Target, a DUF3368 domain-containing protein from unclassified Euryarchaeota (possibly one domain of it): MSVWADASVLIALDAIGEVDFLHRMLGTVSITRQVAEEVLTERASEALRGAVGTWLHIVPVQGDVRRFRRLGLGHGEASLFLTPRGDTLILDDHAARRLAEAEGRSYTGLLGILSEAARAGVIPRSQARSMLARLAHVRFRMAPDLYERLREEFGDAPGKESPP

Starting binder, a nanobody numbered sequentially along its chain: QVQLVETGGGLVQAGGSLRLSCAASGNIPNFVRMGWYRQAPGKQRELVAAILNDGTTNYADSVQGRFTISRDNAKNAVYLQMNSLTPEDTAVYFCNAIRLFVGGFSRHTEYWGQGTQVTVSS

Modelled complex:
């Protein structure tokens, strides 16, 4: 069972200098060639480039993306629906998530990973709060009520934080 | 179903060493964190050491420098090398693992082994 990332997750994490967060949380992560084309631009950091070939694997997928493209998905997003049905997708776009539900695909999002890592005590709540603020600063899309709920969850920790 | 199985406990003289092992049975899940806790009679269970997917480690102050945690991601196994043991290290040692993504949403599950006894004699 593999986990496949969309371009928006990688671009956002790279923009805040936290690409390795995805490795720490998920171990090995796959991307399609189409996603790789979107993220490995001149703007990609050394951390993102170093991840490729170590824990971030480019895995080609075969098939026709036109059906998914007609539903409004970008090239990278559409290619994720050609991955094995038993695998999990990391999706942040609303349209992509609704398609995942309609197709019976398992999915999660970057903010879901962040929240659950904090709840499980794998990262400190203060680190989660900092990442959330930095994601908002680079304009990573998130619903306003989700942002406020997570900000409260991370900012008002009443007790001890678990070590990593 | 995933089960954690500890081995390597036993009786050892003070100053001695033991190596604990823990492996997950069943399907091979992706554990974000593996570690060891211990509980001495009449005391609360305490963290001994933990290790993340990327090799990041965390140790209790009482074992720093004496114990070394490592993991083998291919085998879903975690190890605790315990050196310079003292009677204060006598406890039941529990393997612990945390998995994200149980059930397809961003959720976590915590797994515990049944424990292995470590007894350090004077």
């Amino acid at each position: 069972m593999s986990v496949w990332a969309d371009a928006s997750v990688l671009i956002a994490l790279d923009a805040i200098g936290e690409v390795d967060f995805l490795h720490r949380m998920l171990g090995t992560v796959s991307i399609t060639r189409q996603v790789a084309e979107e993220v490995l631009t001149e703007r990609a950091s050394e951390a993102l480039r170093g991840a490729v070939g170590t824990w971030l694997h480019i895995v080609p997928v075969q098939g026709d993306v036109r059906r998914f493209r007609r539903l409004g998905l970008g090239h990278g997003e559409a290619s994720l629906f050609l991955t094995p049905r038993g695998d999990t997708l990391i999706l942040d776009d609303h349209a992509a998530r609704r398609l995942a539900e309609a197709e019976g695909r398992s999915y999660t999002g970057l903010l879901g990973i962040l929240s659950e890592a904090a709840r499980a005590g794998v990262i400190p709540r203060s680190q989660a709060r900092s990442m959330l603020a930095r994601l908002a600063h680079v304009r990573f899309r998130m619903a306003p009520d989700l942002y406020e709920r997570l900000r409260e969850e991370f900012g008002d920790a009443p007790g001890k934080e678990s070590p990593p | 179903q995933v089960q954690l199985v500890e081995t390597g406990g036993g009786l050892v003289q003070a100053g001695g060493s033991l190596r604990l092992s823990c492996a997950a049975s069943g399907n091979i899940p992706n554990f974000v964190r593996m570690g060891w806790y211990r509980q001495a009679p009449g005391k609360q269970r305490e963290l001994v050491a933990a290790i993340l997917n990327d090799g990041t480690t965390n140790y209790a102050d009482s074992v720093q420098g004496r114990f070394t945690i490592s993991r083998d991601n291919a085998k879903n196994a975690v190890y605790l090398q315990m050196n310079s043991l003292t009677p204060e290290d006598t406890a039941v040692y529990f393997c612990n693992a945390i998995r994200l993504f149980v059930g397809g949403f961003s959720r976590h599950t915590e797994y515990w082994g049944q424990g292995t006894q470590v007894t350090v004699s004077s």

The site included two helical stretches of the target, D20 to L26 and G112 to A120, along with strand residues V3 and T88 and loop residues G27, Y107, T108 and V122. Nanobody CDR2 lay against target R24, while CDR3 reached target M25, T108 and E116. All structures and binding outcomes here were computed, not measured. Each mutant was compared with the baseline, the best design up to that point.

The first mutant, D54K with S106M, was predicted to bind worse. In the baseline, binder D54 formed a salt bridge with target R24, and binder S106 hydrogen-bonded to target T108. The mutant had no reliable pose, but lysine would put a positive charge beside the arginine, and methionine lacks serine's hydroxyl.

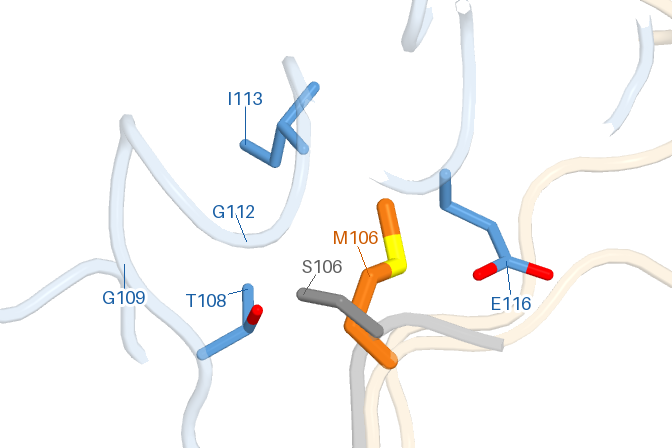
S106M near target T108, I113 and E116, with the old side chain in gray, the new one in orange and target residues in blue. The close-ups each come from a single predicted structure, whose polar contacts are dashed; a bond that most other predictions lack is treated as absent in the text.

F101I with V102L, both in CDR3, was expected to enhance affinity greatly. Binder F101 had only grazed target T108, and I101 made no lasting contact. V102 had lacked a steady partner, whereas the longer L102 settled against target V3 and L26. Binder I98 also gained contact with target V122. Leucine's reach into a hydrophobic patch was a plausible cause, though the mutations were not tested separately. This mutant became the baseline.

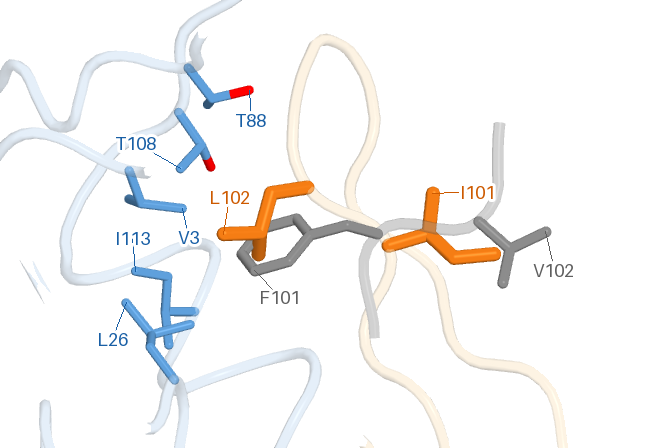
V102L and F101I near target V3, L26 and T108, with the old binder laid onto the new pose.

N30Q with D54N was expected to hurt. Binder position 30, in CDR1, only brushed the target with either side chain. N54 still rested on target H23 and R24 but had no charge for the salt bridge, and neighboring binder N53 lost its hydrogen bond to the R24 backbone. These losses may have outweighed new contacts with target L26 and E116.

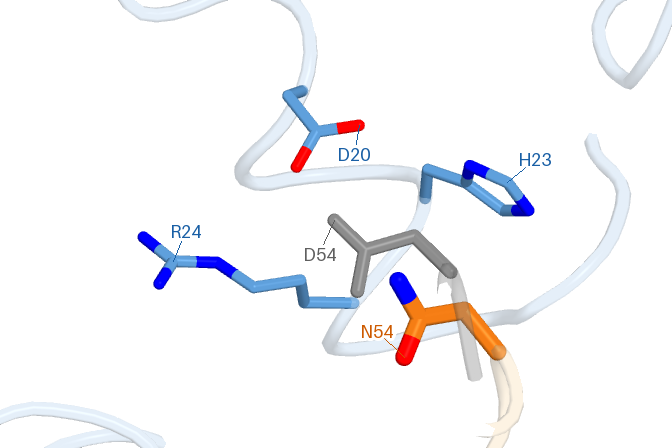
D54N beside target D20, H23 and R24.

Combining L52Q and S106H was predicted to destabilize the complex severely. Binder L52 had lain against target R24 and V122, and binder S106 against target T108 and E116. No dependable pose emerged. A polar glutamine may have suited the valine poorly, or histidine may have been too bulky.

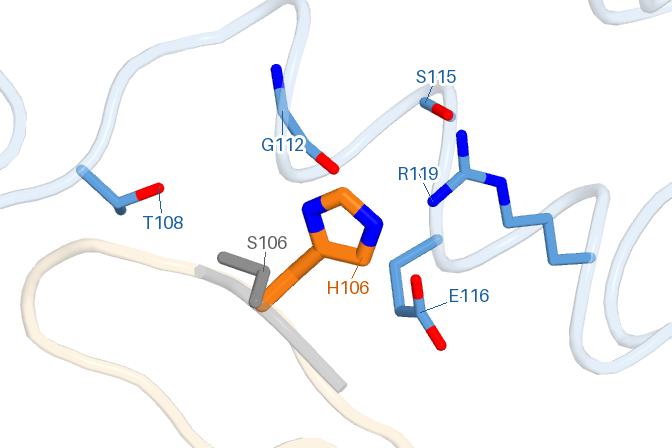
S106H near target T108, G112 and E116, with the mutant laid onto the earlier design's pose.

With L102W, the nanobody was predicted to bind much worse. Tryptophan kept contact with target L26 and reached T108 and I113, but gave up V3, while binder L100 came away from target M25. The large ring probably could not sit where leucine had without disturbing the loop.

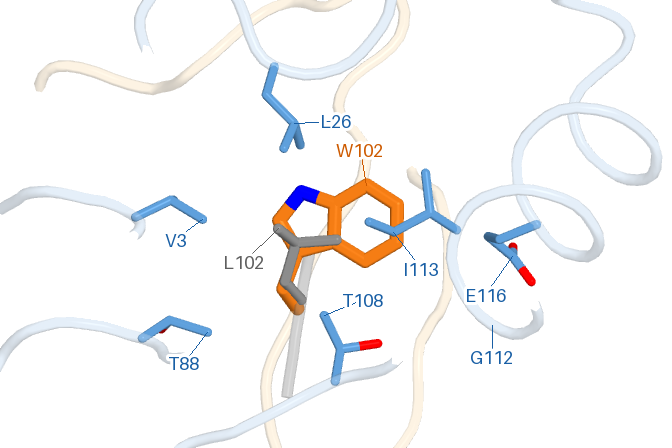
L102W among target V3, L26, T88, T108 and I113.

V32T with L102I was expected to leave affinity about the same. Binder T32, in CDR1, kept valine's contacts with target M25 and V122 and added a hydrogen bond to the M25 backbone. I102 retained target V3 and L26 and also touched T88, T108 and I113. Both mutations roughly preserved side-chain size, which may explain the tolerance. The extra contacts brought no clear gain, so the baseline stayed.

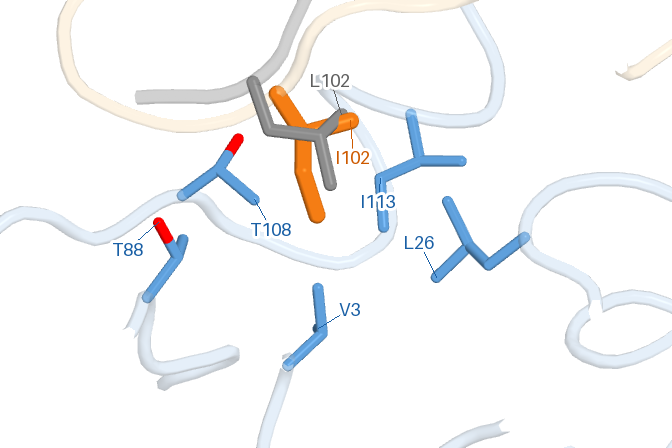
L102I among target V3, L26, T88, T108 and I113.

The pair L102F and G103A was expected to reduce affinity sharply, and its pose was uncertain. Binder L102 had rested on target V3 and L26, while G103 had skimmed target S106, Y107 and T108. As with tryptophan, an aromatic ring may have fitted poorly at 102, although alanine could also have restricted the loop's backbone.

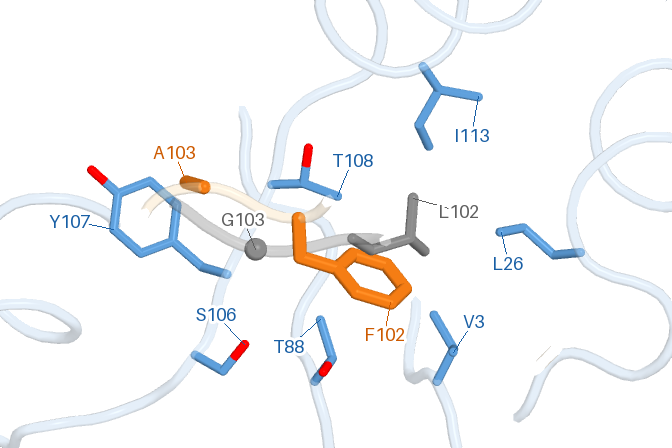
L102F and G103A near target V3, L26, Y107 and T108.

L52F, in CDR2, was predicted to stabilize the complex. Phenylalanine touched the same target residues as leucine, R24 and V122, and its flat ring may have covered the arginine and valine more fully. Binder T56 gained a hydrogen bond to target R24, and binder L102 added target T88 and I113, though a few contacts elsewhere disappeared. The mutation was carried into the new baseline.

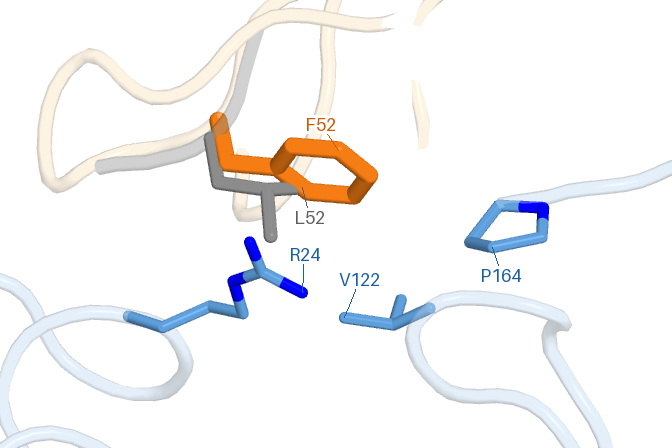
L52F beside target R24 and V122.

A mutant carrying N53K and S106P was predicted to bind worse. Binder N53 had hydrogen-bonded to the backbone of target R24, but lysine bonded to that of L26 instead. Binder D54 lost its salt bridge to R24, and T56 its hydrogen bond. P106 exchanged serine's bond to target T108 for packing against G112, I113 and E116.

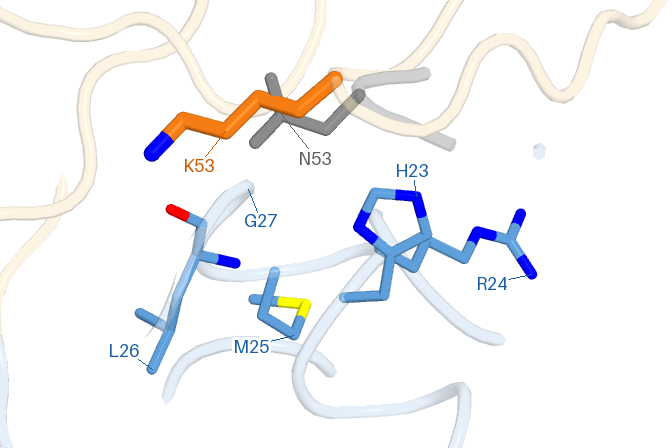
N53K near target R24, L26 and G27.

N53K alone was expected to hurt badly. Lysine again left target R24 for L26, and binder L102 lost contact with target T88. A long, positive side chain probably suited the arginine's surroundings poorly. Since the penalty had been smaller with S106P present, the proline appeared to have offset some of it.

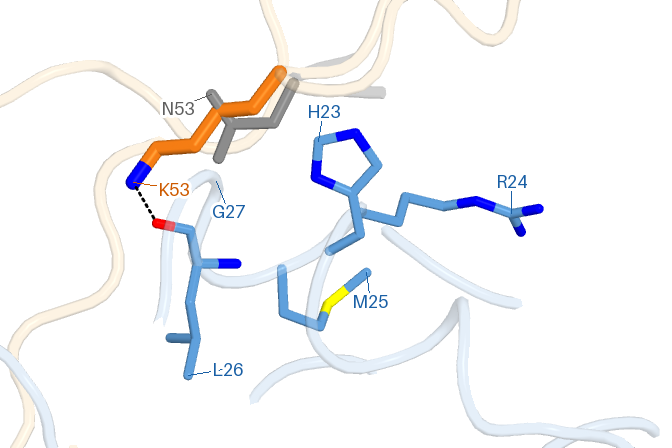
N53K on its own, near target R24, L26 and G27.

D54P was predicted to destabilize the complex greatly. It removed the binder aspartate that had paired with target R24 and leaned on H23. No convincing pose was found, but proline could not have supplied the salt bridge and may also have distorted the CDR2 turn.

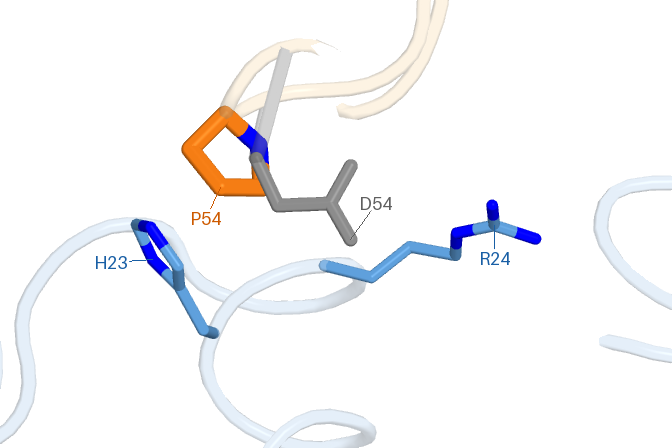
D54P near target H23 and R24, with the mutant laid onto the earlier design's pose.

Together, N53H and G103A were expected to reduce affinity. Binder H53 lay against target R24, L26 and G27 without asparagine's hydrogen bond to the R24 backbone. In this baseline, binder G103 had bonded through its backbone to target T108. Alanine lost that bond, and binder L102 slipped off target T88 and I113. Either mutation could have been responsible.

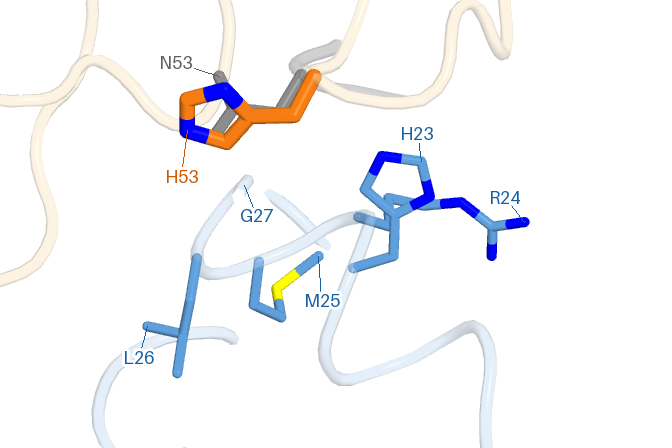
N53H near target R24, L26 and G27.

The V32A mutant was predicted to bind worse. Alanine still touched target M25 and V122, but binder D54 and T56 lost their salt bridge and hydrogen bond to target R24. The smaller side chain may have let neighboring CDR2 shift.

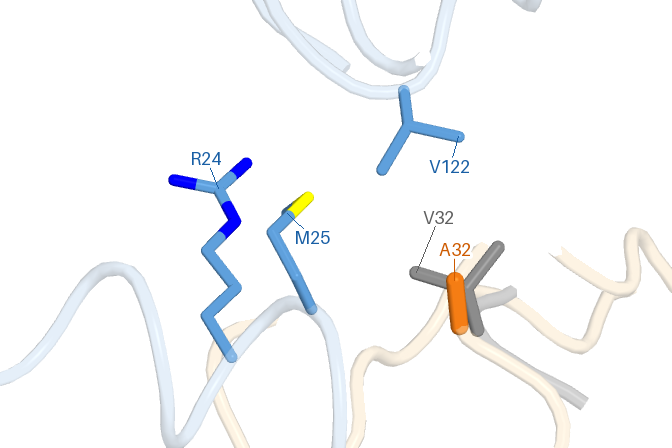
V32A beside target R24, M25 and V122.

L100A was expected to reduce affinity substantially. Binder L100 had spanned target M25 and E116, linking the two helical stretches. The mutant could not be placed with confidence, but a lone methyl group would probably have left a gap there.

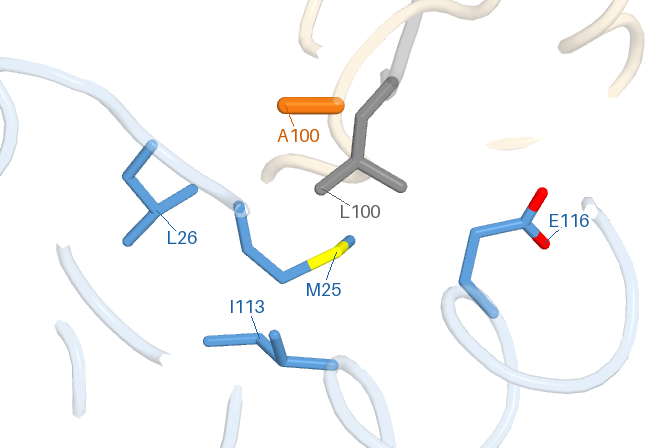
L100A near target M25, L26, I113 and E116.

S106P with T109D was expected to help. Binder P106 again traded the hydrogen bond to target T108 for packing on G112, I113 and E116. Binder position 109 had no steady contact before or after, and binder H108 lost its contact with target R119. Proline's fit against the helix was the likelier cause, consistent with its apparent benefit alongside N53K, though a contribution from D109 could not be excluded. Both mutations entered the baseline.

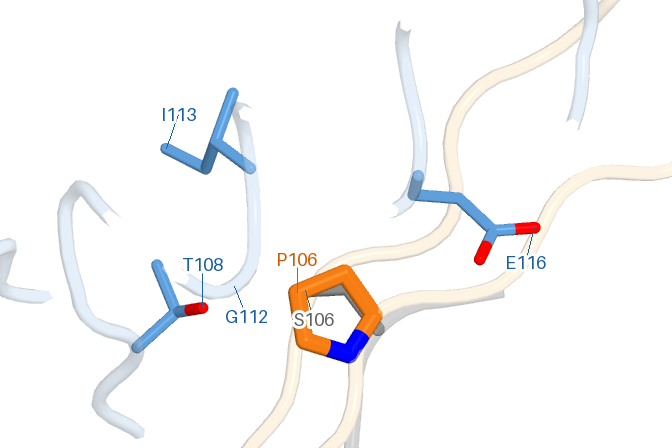
S106P near target T108, G112, I113 and E116.

The best design overall carried L52F, F101I, V102L, S106P and T109D. It had a confidently modelled interface and was predicted to bind far better than the starting nanobody.

Final sequence: QVQLVETGGGLVQAGGSLRLSCAASGNIPNFVRMGWYRQAPGKQRELVAAIFNDGTTNYADSVQGRFTISRDNAKNAVYLQMNSLTPEDTAVYFCNAIRLILGGFPRHDEYWGQGTQVTVSS

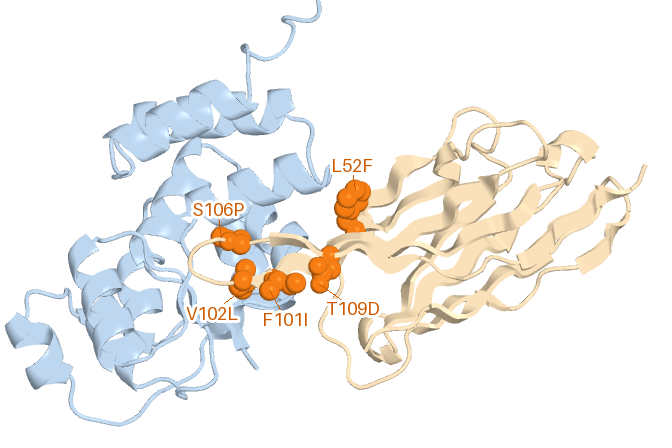
The whole final complex, with the target in pale blue, the binder in pale orange and side chains that differ from the start as orange spheres.

Around target R24, the predictions favored a binder with phenylalanine at 52, asparagine at 53 to bond to the backbone, and aspartate at 54 for the salt bridge, supported by a hydrogen bond from T56. They also favored a valine-sized residue at binder 32 against target M25 and V122, leucine at 100, and leucine or isoleucine at 102 in the patch around target V3 and L26. Further along CDR3, the preferred design kept G103, placed proline at 106 against the target helix, and retained the hydrogen bonds from binder H108, which was never varied, to target E116.

The predictions argued against lysine at binder 53, loss of the negative charge at 54, alanine at 32 or 100, and aromatic bulk at 102. Alanine at 103 and glutamine at 52 were also suspect, though each was tested only alongside another mutation.